# Side-chain edits in a minibinder against CPR_1686

The target was the UPF0122 protein CPR_1686 from Clostridium perfringens.

Target sequence: MENRFEISMLIDYYGTLLTEKQFNVMTLYYNEDLSLAEIAEINKTSRQAIYDLIKRCSKQLHSYDEKLKLSKKVDKRYRIKEELMAELNKNSNLDEDIKKYIDEKLEEIINA

Starting binder sequence: SKPLTPAEAKLAKELRERMKEIFAAIEKVIQKIKEAGNKGKEKIFRALLSRKKDRMERNKDNPKRLLRIEANAKLYLVYVQNALAAQ

Backbone model:
């Protein structure tokens, strides 16, 4: 079973690449914890149809992440920022306002 | 919406109180992740925690959904604890 919290994060990264129906079903299942039966009732379809849709969308999200690697890239960017800030903090003569400015700008770049 | 029976109302209240304790435990772990210098994971984990809190509030009178939300929160606590240990 794939980790539900990692799928929730993939929906955050790539949900706009899903159709509206796919996005809604995936968020109901992974973010709202509705059962297959509840989602099937809402969509006026079978539990099996909902299960098949979720399974396909999960594969799509993983395929997008394998190619685009946003989850790994964000993690790497934060690790690099923390390494840089740690190195800057070793310099006791460097202006603290400059260190704070750099930290804020790196955060802005990572979240752009 | 359909009013809860007294038993359903009691269960919903108990589930919400248990979940508040679980959320507080998760918050403490996320704070330790921040203190270990991993602000990226801290922000992501805090956003997901906030979403779980909002979901609990939206379902405050639905004990069947609250049961699933609590189960999810317990798993999330383990997930963030493992992430802290991997630091």

All structures and outcomes here were predicted by computer, and none was tested experimentally.

## 1. Y79F

According to the structural model, Y79F decreased binding to the target. In the starting design, which served as the first template, Y79 on binder helix 3 lay against the target's N3, F5, E6 and M9. With phenylalanine there, the binder could not be placed reliably. The edit kept the ring and removed only the hydroxyl, suggesting that a polar tip suited this partly polar patch. The template kept Y79.

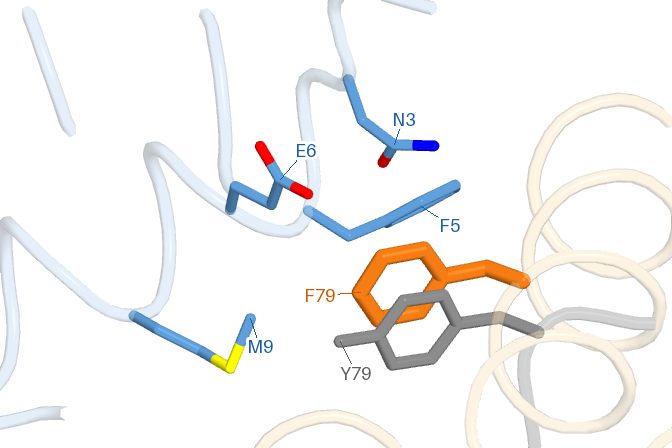
The Y79F edit, with the old side chain in gray, the new one in orange, and target residues N3, F5, E6 and M9 in blue. These views use one predicted model apiece and draw its polar contacts as dashes; the text follows the consensus of the predictions, so the two can differ.

## 2. F23Y

Here F23Y kept predicted binding about steady. Position 23 sat on binder helix 1, where neither phenylalanine nor tyrosine made consistent contact with the target. The added hydroxyl presumably had no partner across the interface, and the edit was not carried forward.

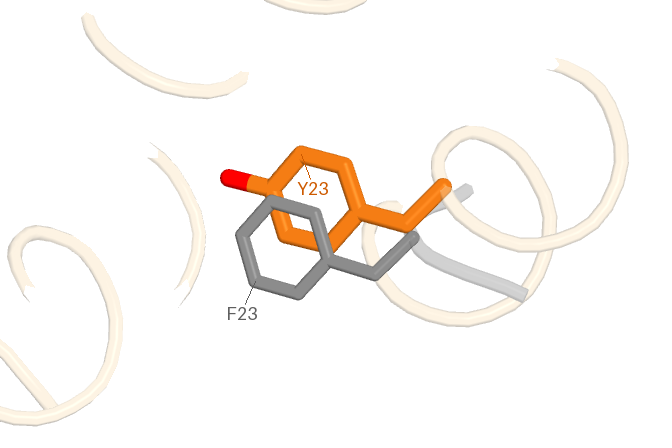
The F23Y edit, with no target residue near enough to be shown.

## 3. N72Y

With N72Y, modelled binding suffered. N72, on binder helix 3, had rested against the target's F5 and D33 and formed a hydrogen bond with that aspartate. The variant gave no dependable arrangement of the complex, so its contacts could not be read. A bulky ring probably fitted poorly where a short amide had served, and N72 stayed.

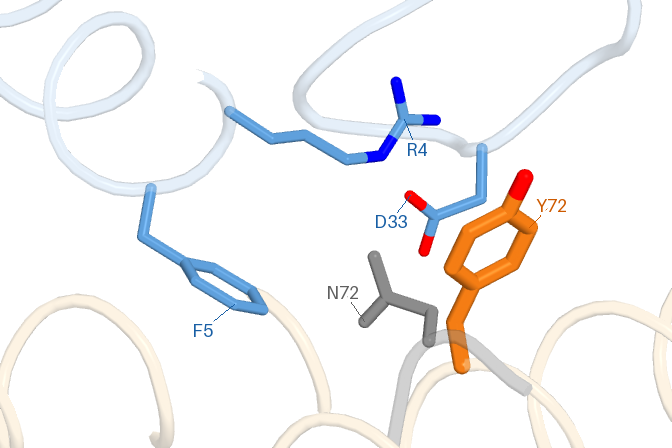
The N72Y edit beside target residues R4, F5 and D33.

## 4. K39E

The structural model indicated that K39E increased binding. The lysine, on binder helix 2, had only grazed the target's E82. Glutamate settled against the target's Y78 and E82 and formed a salt bridge with target K81, while its backbone made a hydrogen bond to E82.

Reversing the charge also brought like charges together, since the target's E82, D103 and E107 were close by. The new pairing and packing apparently outweighed that repulsion. This variant became the template.

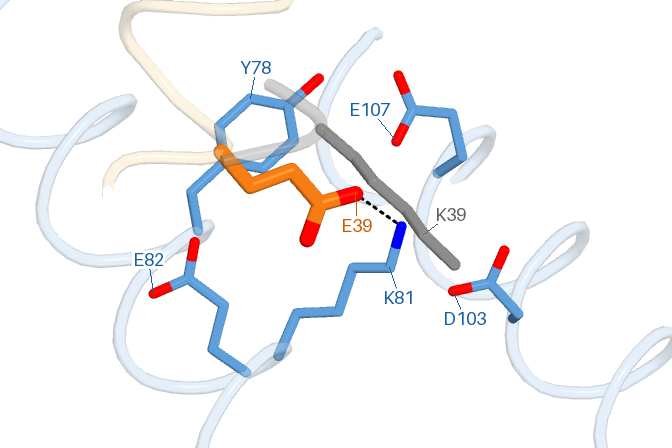
The K39E edit among target residues Y78, K81, E82, D103 and E107.

## 5. R68N

Here R68N sharply lowered computed binding. From binder helix 3, R68 had made a hydrogen bond to the backbone of target D33, touched target S35 and formed a salt bridge with target E38. No trustworthy placement emerged for the variant. Asparagine is shorter than arginine and uncharged, so it probably could not span these partners or replace the ionic attraction. The template retained R68.

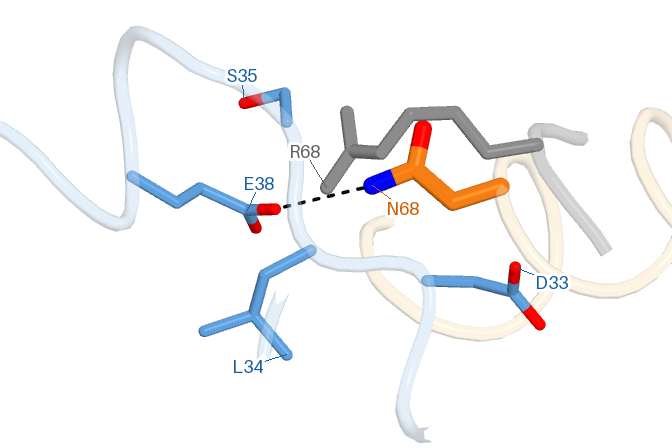
The R68N edit with target residues D33, L34, S35 and E38.

## 6. I69Q

As for I69Q, predicted binding improved greatly. Isoleucine at this position on binder helix 3 had only brushed the target's D33, and glutamine made similarly faint contact with target E32 and D33. Elsewhere, the binder's L48 shifted from target F5 to target M9.

These small changes did not explain so large a gain. One possibility was that a polar amide sat more comfortably than a hydrocarbon beside acidic groups, which favor water or hydrogen-bond donors as neighbors. I69Q joined K39E in the template.

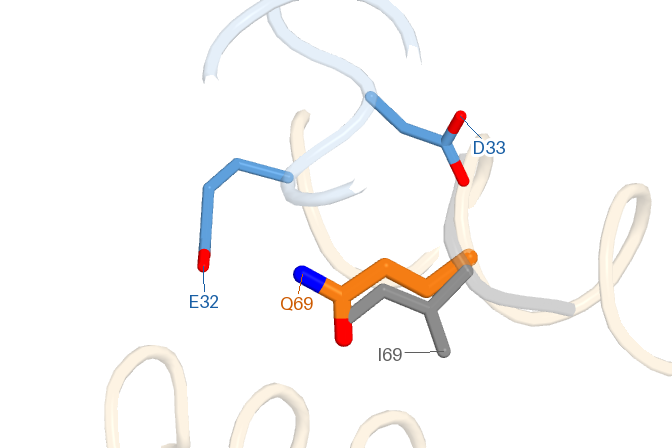
The I69Q edit near target residues E32 and D33.

## 7. E39D

According to the model, E39D decreased binding to the target. The binder's E39 had lain against target Y78, K81 and E82, with a salt bridge to K81. Aspartate kept the contact and backbone hydrogen bond with E82, still close to its like charge, but lost Y78 and K81. Aspartate carries the same charge on a chain one carbon shorter, so the position seemed to need reach as well as acidity. E39 remained.

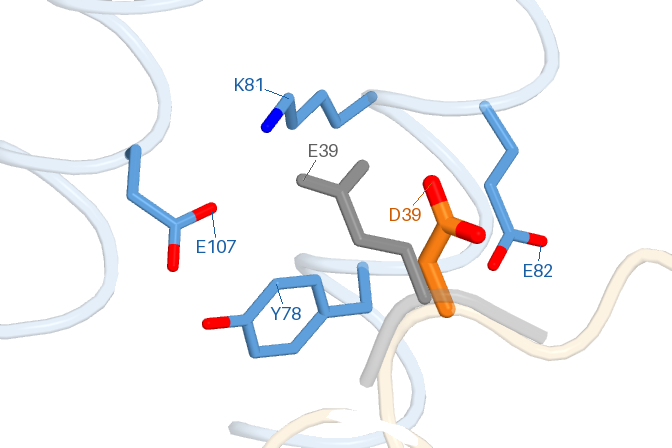
The E39D edit with target residues Y78, K81, E82 and E107.

## 8. I44S

Here I44S lowered expected binding. I44, on binder helix 2, had packed against the target's M9, which serine scarcely reached. The binder's L48 and Y79 also lost contact with M9, and L48 moved onto target F5. A small polar side chain probably left the nonpolar methionine poorly covered and loosened the packing around it. The edit was dropped.

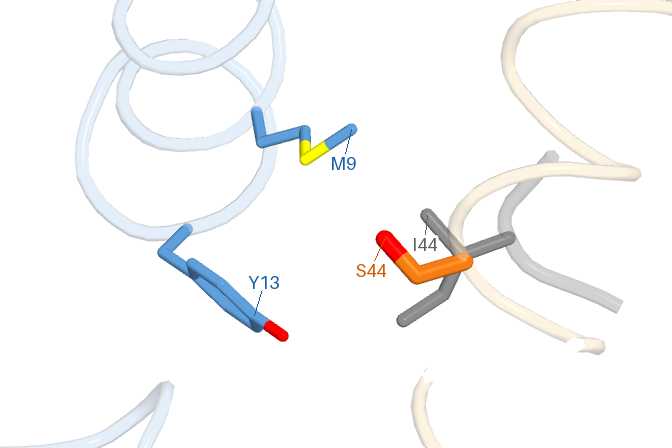
The I44S edit beside target residues M9 and Y13.

## 9. L48Q

In the case of L48Q, modelled binding was essentially unaffected. Like leucine, glutamine at this site on binder helix 2 lay against the target's M9, and it added a hydrogen bond to the backbone of target F5. However, binder F45 lost target M9, binder K52 lost target F5, and binder Y79 lost a hydrogen bond to target E6. The gain and the losses may have cancelled, and the template kept L48.

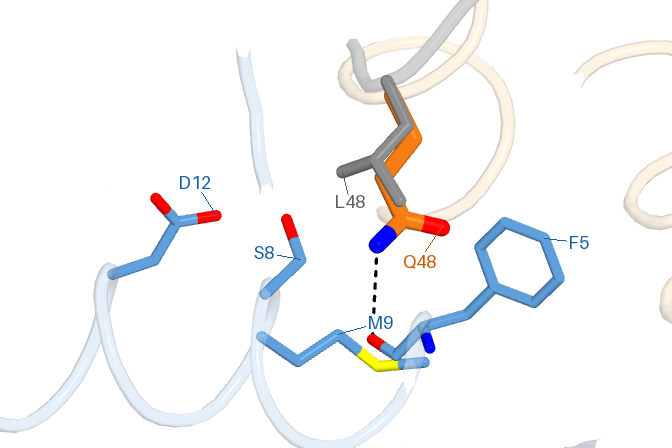
The L48Q edit with target residues F5, S8, M9 and D12.

## 10. A47K

In the structural model, A47K increased binding to the target. Alanine, on binder helix 2, had made no lasting contact, whereas lysine reached the target's D12 and formed a salt bridge. That aspartate was also a partner of the binder's R51, one helical turn away.

Meanwhile, the binder's K43 gave up its salt bridge with target E107 but escaped the like charge of target K81. The added charge pair at D12 was the likeliest source of the gain. A47K entered the template alongside K39E and I69Q.

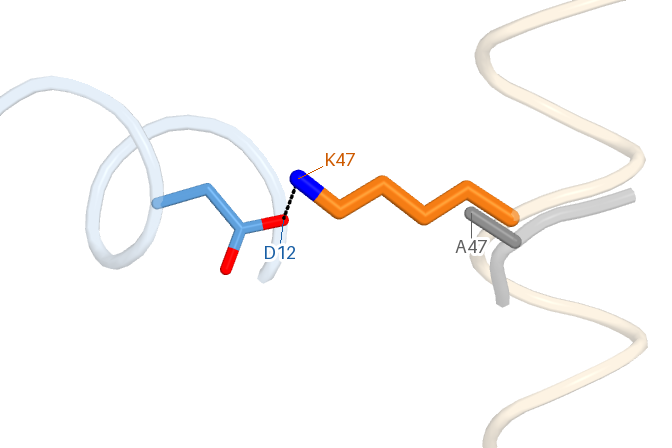
The A47K edit next to target residue D12.

## 11. N72L

Here N72L lowered predicted binding. Leucine touched the target's R4 and D33 but lacked asparagine's hydrogen bond to D33 and its contact with target F5. Nearby, the binder's R68 lost its salt bridge with target E38 and came to lie against target L34, near the like charge of target R4.

Leucine is much closer to asparagine in size than tyrosine is, yet both replacements fared worse. Together they suggested that the site needed a compact hydrogen-bonding group. N72 was retained.

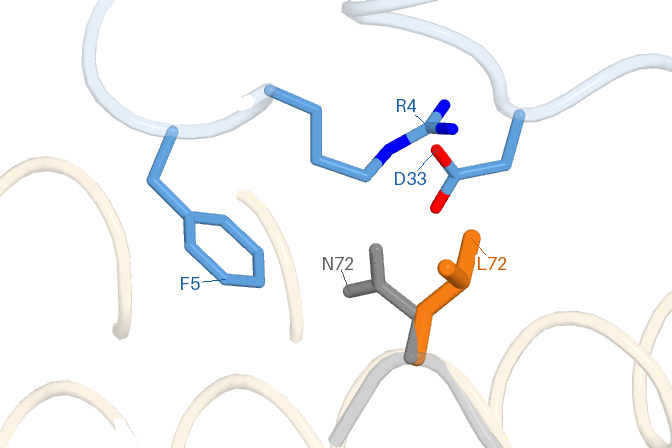
The N72L edit with target residues R4, F5 and D33.

## 12. G37T

On the matter of G37T, computed binding was about the same. Glycine, in a binder loop, had skimmed the target's E82, and threonine only skimmed target R79 and E82. The binder's K43 gained a contact with target E107. The loop position seemed too peripheral for a small added side chain to matter, and the template was unchanged.

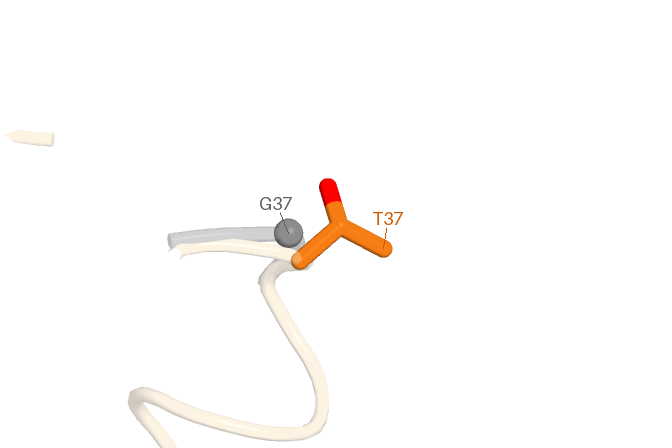
The G37T edit, with no target residue close enough to appear.

## 13. I44P

According to the structural model, I44P greatly decreased binding. Proline still touched the target's M9, as isoleucine had, and binder L48 gained contact with target S8. Farther off, however, binder E39 no longer packed against target Y78 and K81, and it drew away from the charge of target E82.

Proline lacks the backbone NH that helical hydrogen bonding requires, so it may have distorted helix 2. Taken with the serine variant, this suggested that position 44 needed both nonpolar bulk and a regular backbone. I44 stayed.

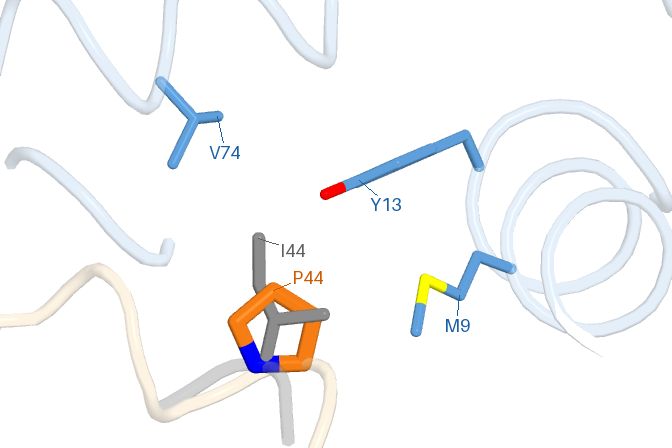
The I44P edit among target residues M9, Y13 and V74.

## 14. R51K

Here R51K lowered modelled binding. On binder helix 2, arginine had paired with the target's D12 while leaning on target N31, and lysine kept only the salt bridge. The binder's L48 and Y79 lost target M9, with L48 meeting target S8 instead. Binder K43 regained its bridge to target E107, along with its closeness to the like charge of target K81.

Charge alone was evidently not enough, perhaps because arginine's broad, flat end also helped seat the helix. The template kept R51.

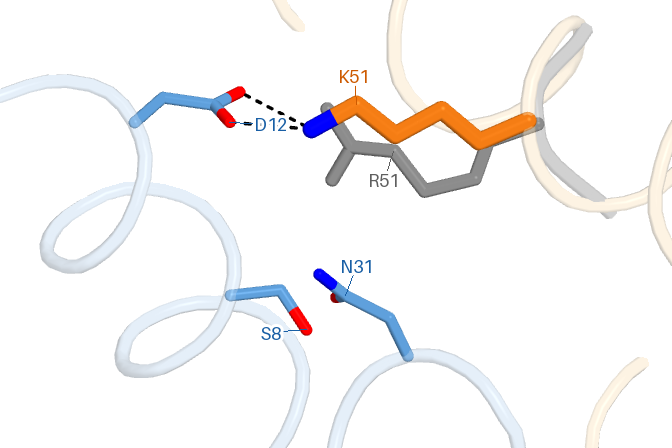
The R51K edit with target residues S8, D12 and N31.

## 15. R65L

With R65L, predicted binding suffered. R65, on binder helix 3, had lain along the target's L34 and formed a salt bridge with target E38. Leucine held no consistent contact, even with the nonpolar L34. It probably lacked both the length and the charge for this site, and the edit was set aside.

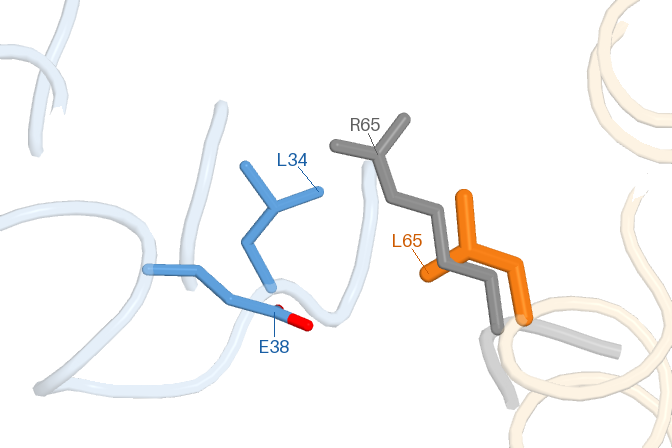
The R65L edit near target residues L34 and E38.

## 16. R65V

The model indicated that R65V decreased binding to the target. Valine likewise lost arginine's contacts with target L34 and E38. Valine is less suited to helices than leucine, but since both fared worse, the shared loss of those contacts was the simpler explanation. R65 remained in the template.

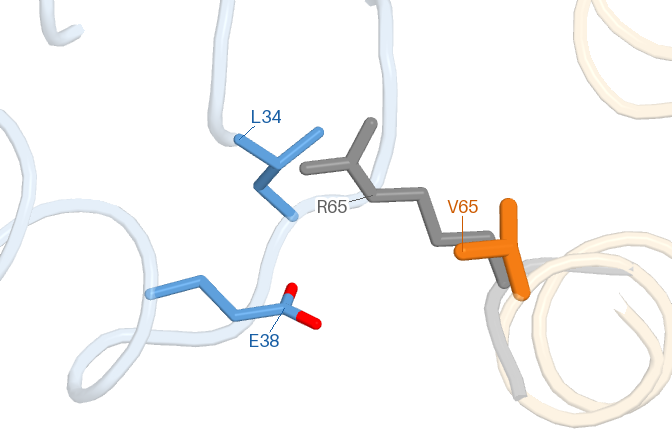
The R65V edit near target residues L34 and E38.

## 17. Y76M

Here Y76M lowered computed binding. Both tyrosine and methionine at this position on binder helix 3 touched the target's F5. In the variant, though, the binder's F45 and Y79 lost target M9, while binder K43 paired with target E107 and approached the like charge of target K81. A rigid aromatic ring may have organized the neighboring packing better than a flexible chain did. Y76 was kept.

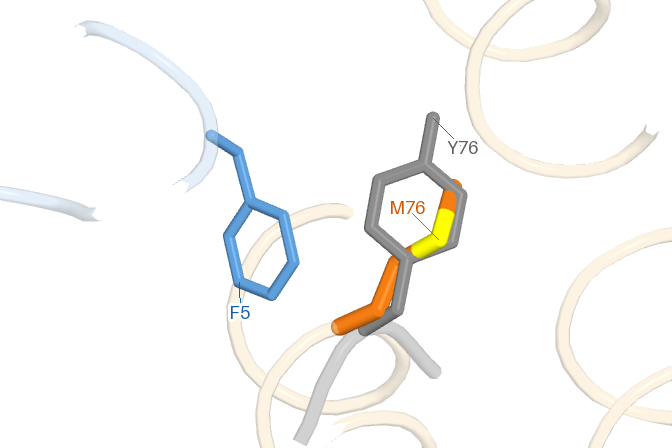
The Y76M edit beside target residue F5.

## The final design and what the target favored

The best design carried K39E, A47K and I69Q. It was predicted to bind far better than the starting design, and its interface was modelled with confidence.

Final binder sequence: SKPLTPAEAKLAKELRERMKEIFAAIEKVIQKIKEAGNEGKEKIFRKLLSRKKDRMERNKDNPKRLLRQEANAKLYLVYVQNALAAQ

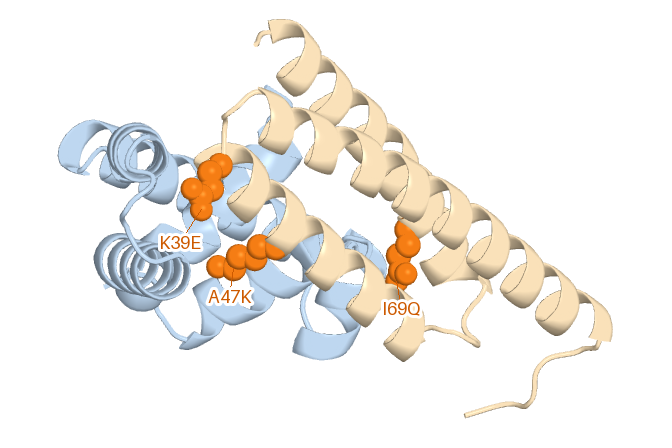
The whole final complex, with the target in pale blue, the binder in pale orange, and the side chains changed by K39E, A47K and I69Q as orange spheres.

The predictions favored a largely nonpolar cover over the target's F5 and M9, supplied by the binder's I44, F45, L48, K52, L75, Y76 and Y79. Among the residues compared, isoleucine did best at 44 and tyrosine at 76 and 79, while 48 tolerated glutamine. Positions 45, 52 and 75 were not varied.

Around that patch, the predictions favored long, positive side chains facing the target's acids. Binder K47 and R51 met target D12, binder R65 and R68 met target E38, and the unvaried binder R55 and R58 met target D33 and E32, respectively. Near target D33, the binder did best with a compact, hydrogen-bonding asparagine at 72 and with glutamine at 69, although the contacts left the glutamine's large benefit unexplained. Binder position 39 favored glutamate, an acid long enough to reach target K81.

The changes to avoid, according to the predictions, were proline or serine at binder position 44, bulky or nonpolar replacements at 72, and shorter, uncharged residues in place of the arginines at 65 and 68. Even the conservative edits Y79F, E39D and R51K weakened predicted binding, suggesting that this target favored a particular length and end group as well as the matching charge or ring.